Scientist: How does a binder grip a surface where greasy methionine, leucine and phenylalanine side chains lie among charged ones? It has to cover the first kind without stranding the second away from water or a partner. Our target is a MarR family transcriptional regulator from Halobacteria, and our binder is a nanobody.

The target sequence is: MTRKYTQRDYVHMSVMRVRDWEFDARDIQTVIADDYDTEVSYETIRGALKTLREEGLLELTDDGNHYKRNF

The starting nanobody is: EVQLVESGGGLVQAGGFLRLSCELRGSSIDDGNMAWFRQAPGKEREFVAGMVFYPYYAEFVKGRFTISRDNAKSTVYLQMSSLKPEDTAIYFCARSDGFGLYVRPEYFDYWGRGTQVTVSS

The predicted pose of the binder on its target:
Amino acid sequence: MTRKYTQRDYVHMSVMRVRDWEFDARDIQTVIADDYDTEVSYETIRGALKTLREEGLLELTDDGNHYKRNF
Amino acid sequence: EVQLVESGGGLVQAGGFLRLSCELRGSSIDDGNMAWFRQAPGKEREFVAGMVFYPYYAEFVKGRFTISRDNAKSTVYLQMSSLKPEDTAIYFCARSDGFGLYVRPEYFDYWGRGTQVTVSS
């Protein structure tokens, strides 16, 4: 009963699992590779993170280079 | 076949507490995303809280509401505290078979009938 995850699902699941309070797209790419044994492109991850920020689930940090969860 | 049944709404004074329940029938909570939305009169349905492996919340919640689950009862809860009159709305339970951090209603395929929450000042 294994469900197929989309590339967006991998990004979102990784955002939930990343241990650092502040993270960037590379951190998420590492989580996807390490925890789910798959690859999602850097550009797909960047786009997904931007969308999560626009939806209010992530904030950019003061330096503009990292995200933090609003949850 | 998949069904969602909400309960626990009511009338409460500002600053008060309520716990909403949503029983999921015909599927397992672990096989997808469970969420709470709300809709005030004349407004669009808006995301409140969701549960997909981990809880996540709309910004306006800011620690006032907590989503939780009891898999043995096939039930998801919304514990609401520090209620304000602007929290007055119909609260809907929603379900998606996907696993994303979904906040838009179109990502959810199954909806309960809703339960009214009214917060008086």

Colleague: Every structure and outcome here is a computed prediction, with nothing measured at the bench. Residues are numbered sequentially along each chain, without an antibody scheme. The starting design has no reliable placement on the target.

Scientist: What does V103A do in CDR3, the nanobody's third binding loop?

Colleague: It ranks about the same as the start. Neither version settles into a dependable pose, so there are no contacts to compare, and the valine stays.

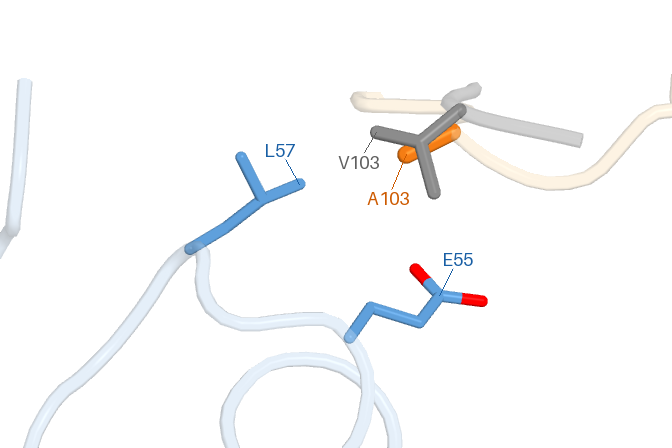
V103A is shown with the old side chain in gray, the new one in orange, and target E55 and L57 in blue. These views use one predicted model apiece and draw its polar contacts as dashes; the description keeps to bonds found in a majority of the models.

Scientist: And E106S, further along that loop?

Colleague: The ranking is again essentially unchanged. Trading a negative charge for a small hydroxyl leaves the placement uncertain, and the start remains the best design so far.

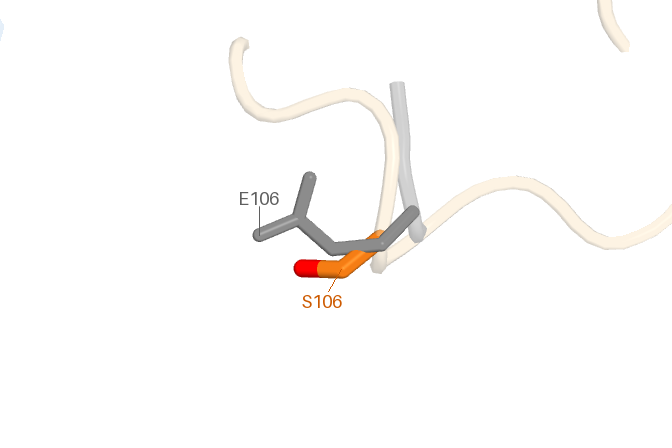
E106S is shown with no target residue near enough to draw.

Scientist: What about Y56F+G98L, in CDR2 and CDR3 respectively?

Colleague: That mutant ranks better and becomes the best design so far. A credible pose appears, with F56 against target F71 and L98 just grazing target T6 and D9. Dropping the hydroxyl may suit a nonpolar neighbor, and replacing glycine may stiffen the loop, but the two effects can't be separated here.

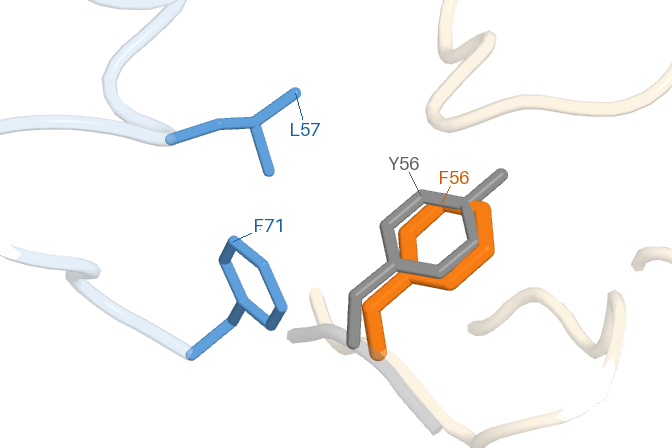
Y56F is shown beside target L57 and F71.

Scientist: With both carried forward, how does F99P fare in CDR3?

Colleague: It ranks worse. F99 rests against target Y5 and D9, and its backbone hydrogen bonds to that aspartate. With proline the pose becomes uncertain. Proline lacks both the flat ring and a backbone NH, and it restricts the loop's shape, so any of these could matter.

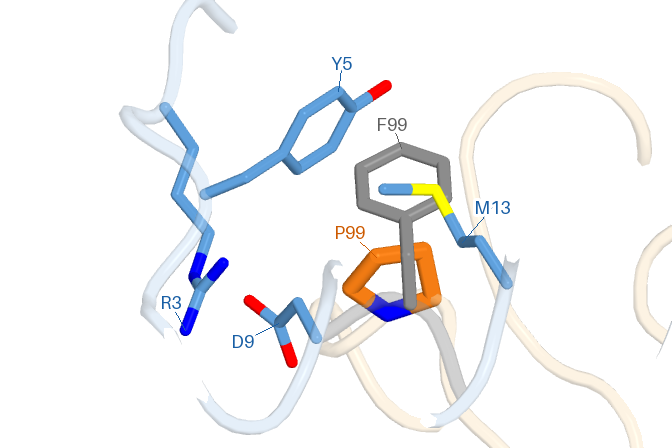
F99P is shown with target R3, Y5, D9 and M13.

Scientist: What happens with V52F+Y102G, one change in each of those loops?

Colleague: The pair ranks worse. V52 touches target M16, while Y102 lies against target R8 and H12 and hydrogen bonds to D9. The mutant has no clear placement. Phenylalanine might crowd the methionine, and glycine removes a whole contacting side chain, so either could be responsible.

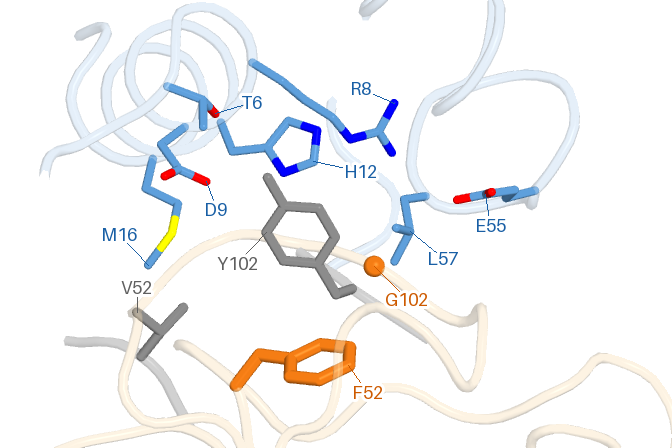
V52F and Y102G are shown with target residues including R8, D9, H12 and M16.

Scientist: And F99W+R104K, both in CDR3?

Colleague: This also ranks worse. The pose that holds F99 against target Y5 and D9, and R104 in a salt bridge with target E55, is no longer dependable. Lysine keeps the positive charge, so I suspect tryptophan's bulk, though this mutant doesn't isolate it.

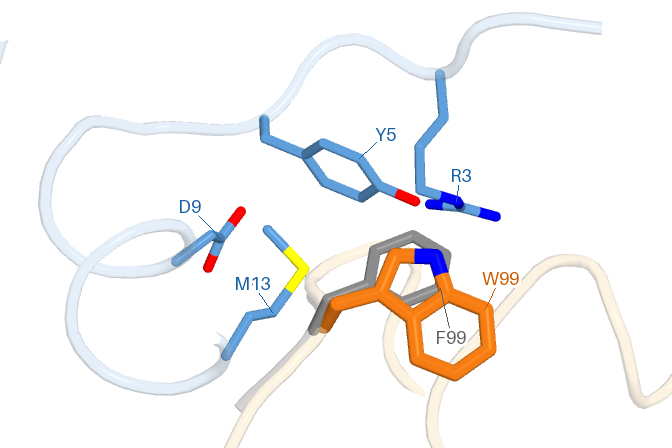
F99W is shown among target R3, Y5, D9 and M13.

Scientist: What comes of F53G+L98I?

Colleague: It ranks far worse, with no settled pose. F53 in CDR2 covers target M13, whereas L98 only brushes target T6 and D9. Aromatic rings pack well against methionine, so losing the ring is a plausible cause, although isoleucine's branching near the backbone could also disturb CDR3.

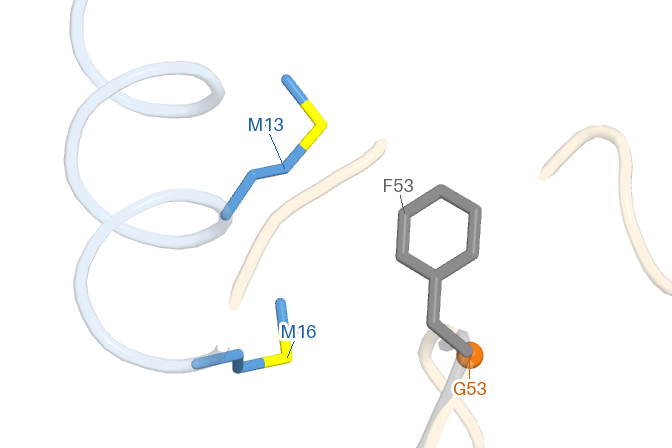
F53G is laid onto the earlier design's pose, near target M13 and M16.

Scientist: How does V103A behave now that F56 and L98 are present?

Colleague: This time it ranks worse. Valine nestles against target E55 and L57, and with alanine the placement becomes unreliable. Its two extra methyl groups seem to supply useful packing. In the starting design there was perhaps no stable interface for this change to damage.

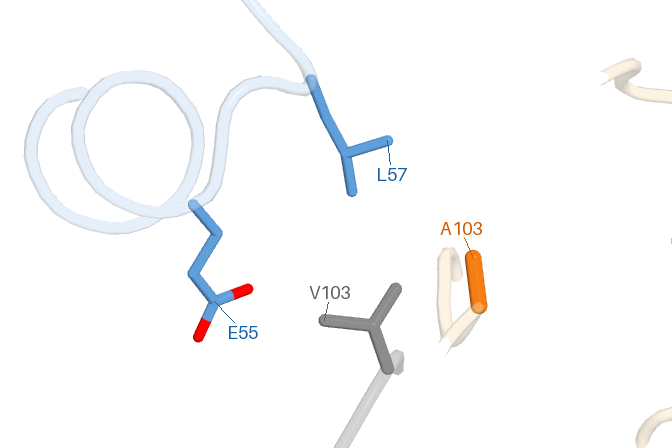
V103A is shown next to target E55 and L57.

Scientist: What about F99S?

Colleague: Serine ranks worse than phenylalanine, and the pose is left in doubt. It could in principle keep the backbone hydrogen bond to target D9, which suggests that the ring's contact with target Y5 and D9 matters too.

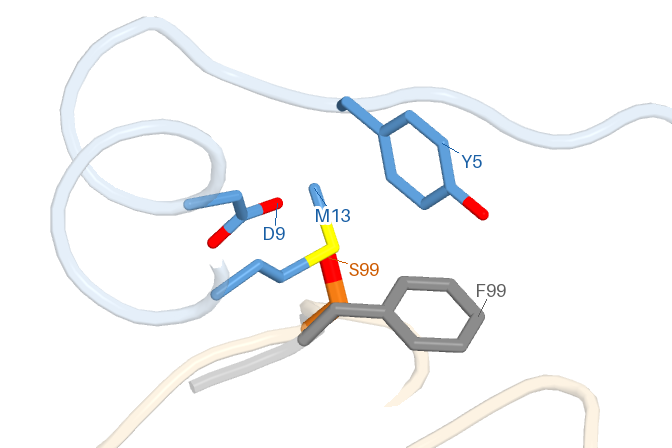
F99S is overlaid on the earlier pose, with target Y5, D9 and M13.

Scientist: And Y102A alone?

Colleague: That single change ranks far worse, and no trustworthy pose remains. Tyrosine offers a broad face to target R8 and H12 and carries a hydroxyl suited to target D9. Alanine has neither feature, so this side chain looks like an anchor.

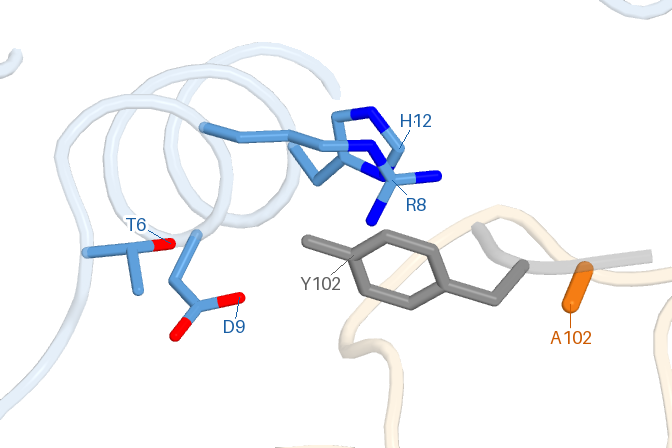
Y102A is shown with target T6, R8, D9 and H12.

Scientist: What if both positions are small and polar, as in F99S+Y102N?

Colleague: The mutant ranks worse and can't be placed reliably. Serine and asparagine can hydrogen bond, but that apparently doesn't replace two rings spread across target Y5, R8, D9 and H12.

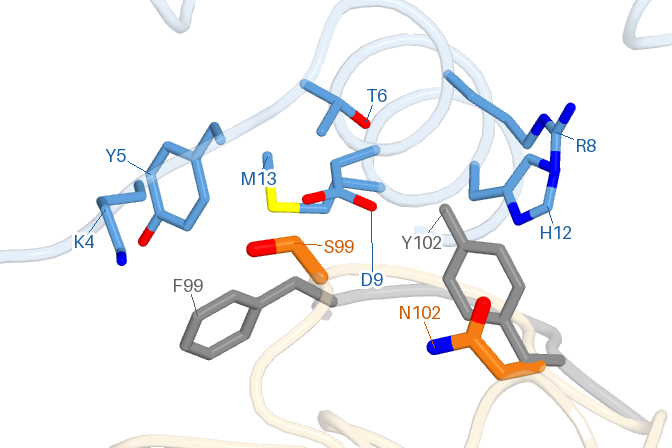
F99S and Y102N are laid onto the earlier pose, near target residues including Y5, R8, D9 and H12.

Scientist: How about F53V+F56I+Y102A?

Colleague: It ranks far worse, without a convincing pose. Three rings disappear: F53 from target M13, F56 from target F71, and Y102 from target R8, D9 and H12. Y102A already causes a large drop alone, so we learn little about whether CDR2 tolerates valine and isoleucine there.

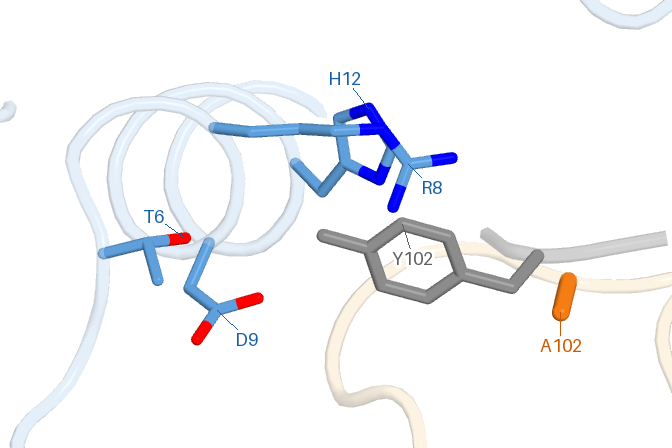
The Y102A change in this mutant is shown beside target T6, R8, D9 and H12.

Scientist: What does G100D+L101Y do in the middle of CDR3?

Colleague: This one ranks far worse too. G100 skims target H12 and M16. L101 sits among target M16, L52 and F71, with its backbone hydrogen bonded to target H12. The mutant's placement is unresolved. Tyrosine may be too large for that hydrophobic patch, or aspartate may force a charge into a tight space.

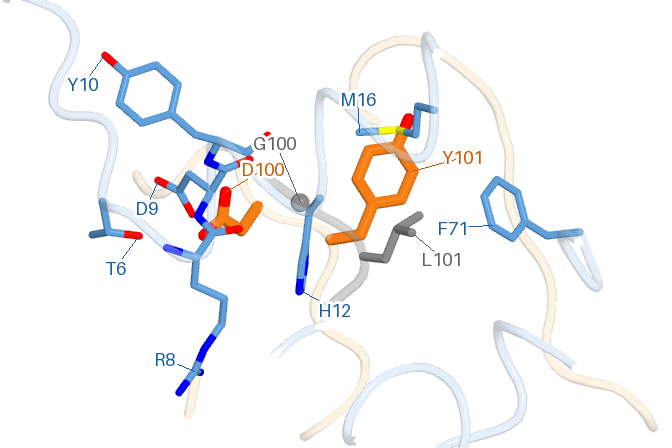
G100D and L101Y are overlaid on the earlier pose, with target residues including D9, H12, M16 and F71.

Scientist: And R104N?

Colleague: It ranks about level with the best design so far, which keeps its arginine. The salt bridge to target E55 goes, and asparagine finds no lasting contact. That bridge seems to add little, perhaps because water satisfies the charges nearly as well.

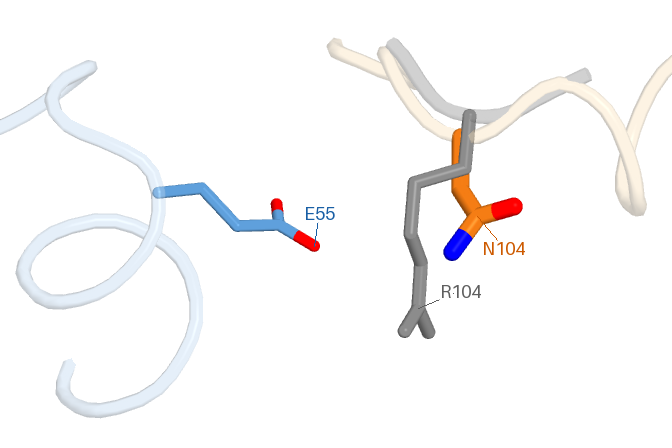
R104N is shown with target E55.

Scientist: What does E106S do in the present background?

Colleague: Here it ranks better, and it is carried forward. Neither glutamate nor serine makes a steady contact with the target, so the contacts don't explain the gain. As with V103A, the same change gives a different result once its surroundings differ.

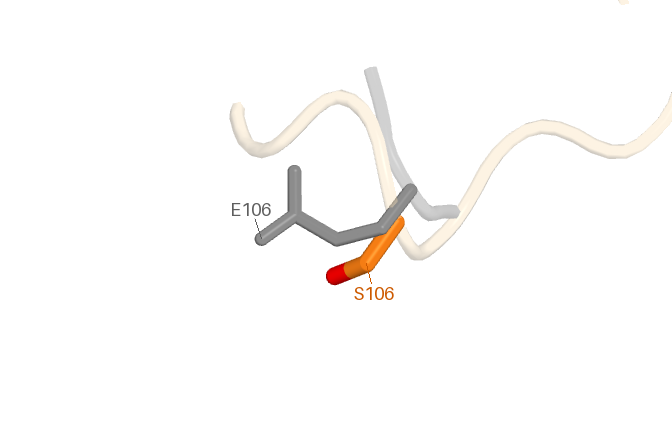
E106S is shown alone, as no target residue lies close by.

Scientist: Building on that, what about E59Q+D97N+F99H?

Colleague: The trio ranks far better and is now the best design so far. In CDR2, E59 only brushes target N70, whereas Q59 hydrogen bonds to its backbone. An amide can donate a hydrogen bond, which a carboxylate cannot. Position 97 in CDR3 has no persistent contact before or after. H99 keeps the packing against target Y5 and D9 and the backbone bond to D9, while giving up a contact that F99 makes with target R3 in this background. Removing two negative charges may also help near the target's acidic residues, but no single change can take the credit.

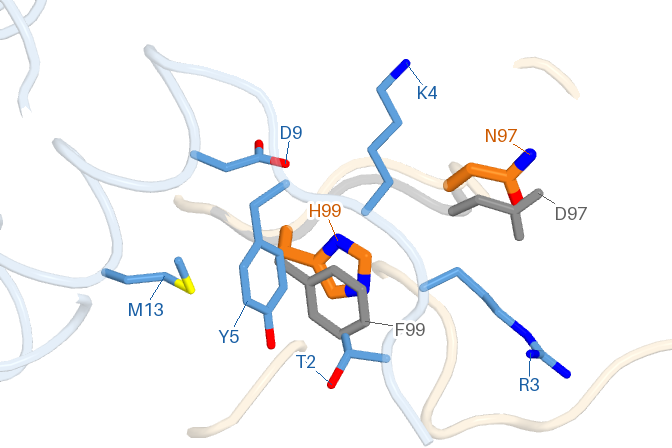
F99H and D97N are shown with target residues including R3, Y5, D9 and M13.

Scientist: From there, how does F56Y+V103A fare?

Colleague: It ranks worse, so neither change is kept. Y56 still meets target F71 and adds M16, but A103 only grazes target L57, where valine presses on both E55 and L57. The pose shifts as well. F53 gains contacts with target Y5, D9 and M16, while H99 loses its packing and backbone bond to target D9, and Y102 comes off target R8. The new contacts apparently don't repay those losses. V103A's earlier drop makes it a suspect, though the restored hydroxyl may contribute.

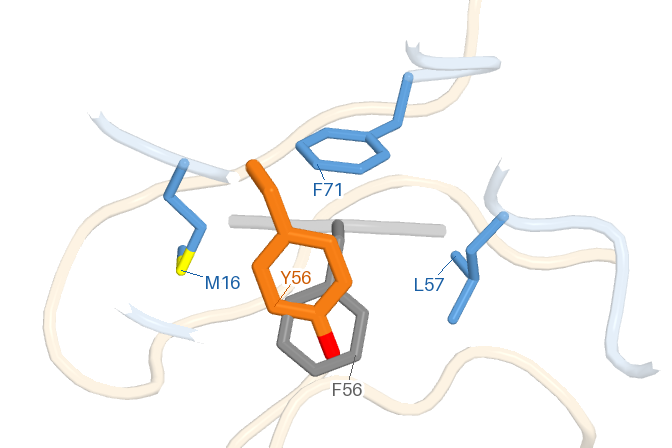
F56Y is shown near target M16, L57 and F71.

Scientist: And Q59E+L98G+H99G?

Colleague: That ranks far worse, and the pose is no longer reliable. It removes the amide that bonds to target N70, the leucine's light touch on target T6 and D9, and the ring against target Y5 and D9. It also leaves three consecutive glycines in CDR3, which may make the loop too floppy.

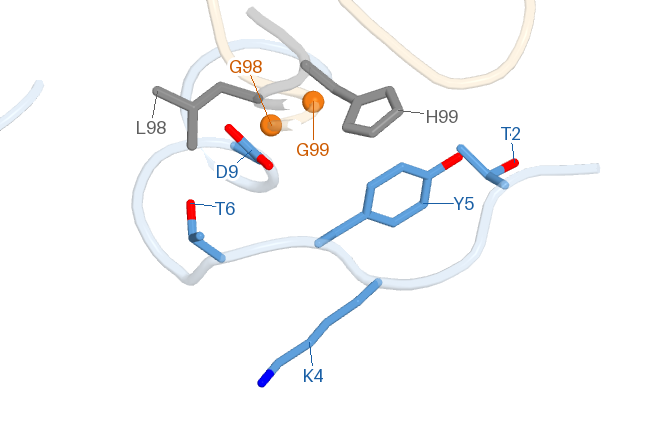
H99G and L98G are laid onto the earlier pose, near target residues including Y5, T6 and D9.

Scientist: Which design comes out best overall?

Colleague: The one carrying Y56F+E59Q+D97N+G98L+F99H+E106S. It ranks far better than the start, and its interface is predicted with confidence.

Its sequence is: EVQLVESGGGLVQAGGFLRLSCELRGSSIDDGNMAWFRQAPGKEREFVAGMVFYPFYAQFVKGRFTISRDNAKSTVYLQMSSLKPEDTAIYFCARSNLHGLYVRPSYFDYWGRGTQVTVSS

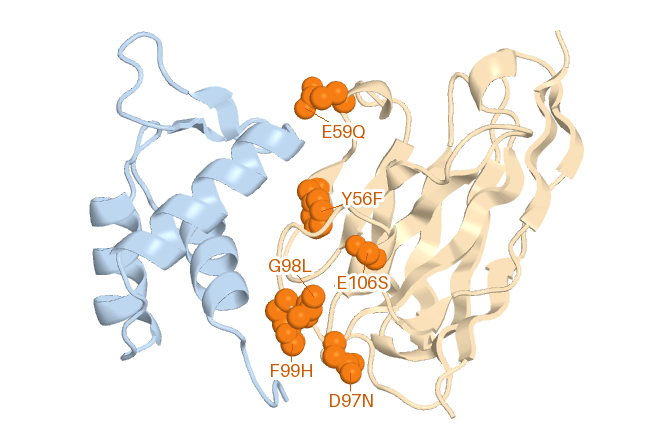
The final complex is shown with the target in pale blue, the binder in pale orange, and side chains that differ from the start as orange spheres.

Scientist: So what does this target want from a binder?

Colleague: The predictions favor a CDR3 that combines close packing with hydrogen bonds. The clearest case is tyrosine at 102, lying against target R8 and H12 and bonding to D9. Position 99 suits a single aromatic ring, histidine or phenylalanine, against target Y5 and D9, and 103 suits valine against target E55 and L57. Leucine at 101 covers target M16, L52 and F71 while its backbone bonds to H12, though it is never changed alone.

In CDR2, where the evidence also comes from combined changes, they favor V52 and Y54 on target M16, F53 on target M13, F56 on target F71, and a neutral amide at 59 for the backbone of target N70. Elsewhere, binder Y107 hydrogen bonds to target R8 but is untested, and the salt bridge from binder R104 looks dispensable.

They lean toward neutral residues over acidic ones at binder position 106, and possibly at 59 and 97. The things to avoid are stripping away contacting rings, shrinking 103, putting proline or serine at 99 and, less certainly, adding bulk at 52, 99, 100 or 101.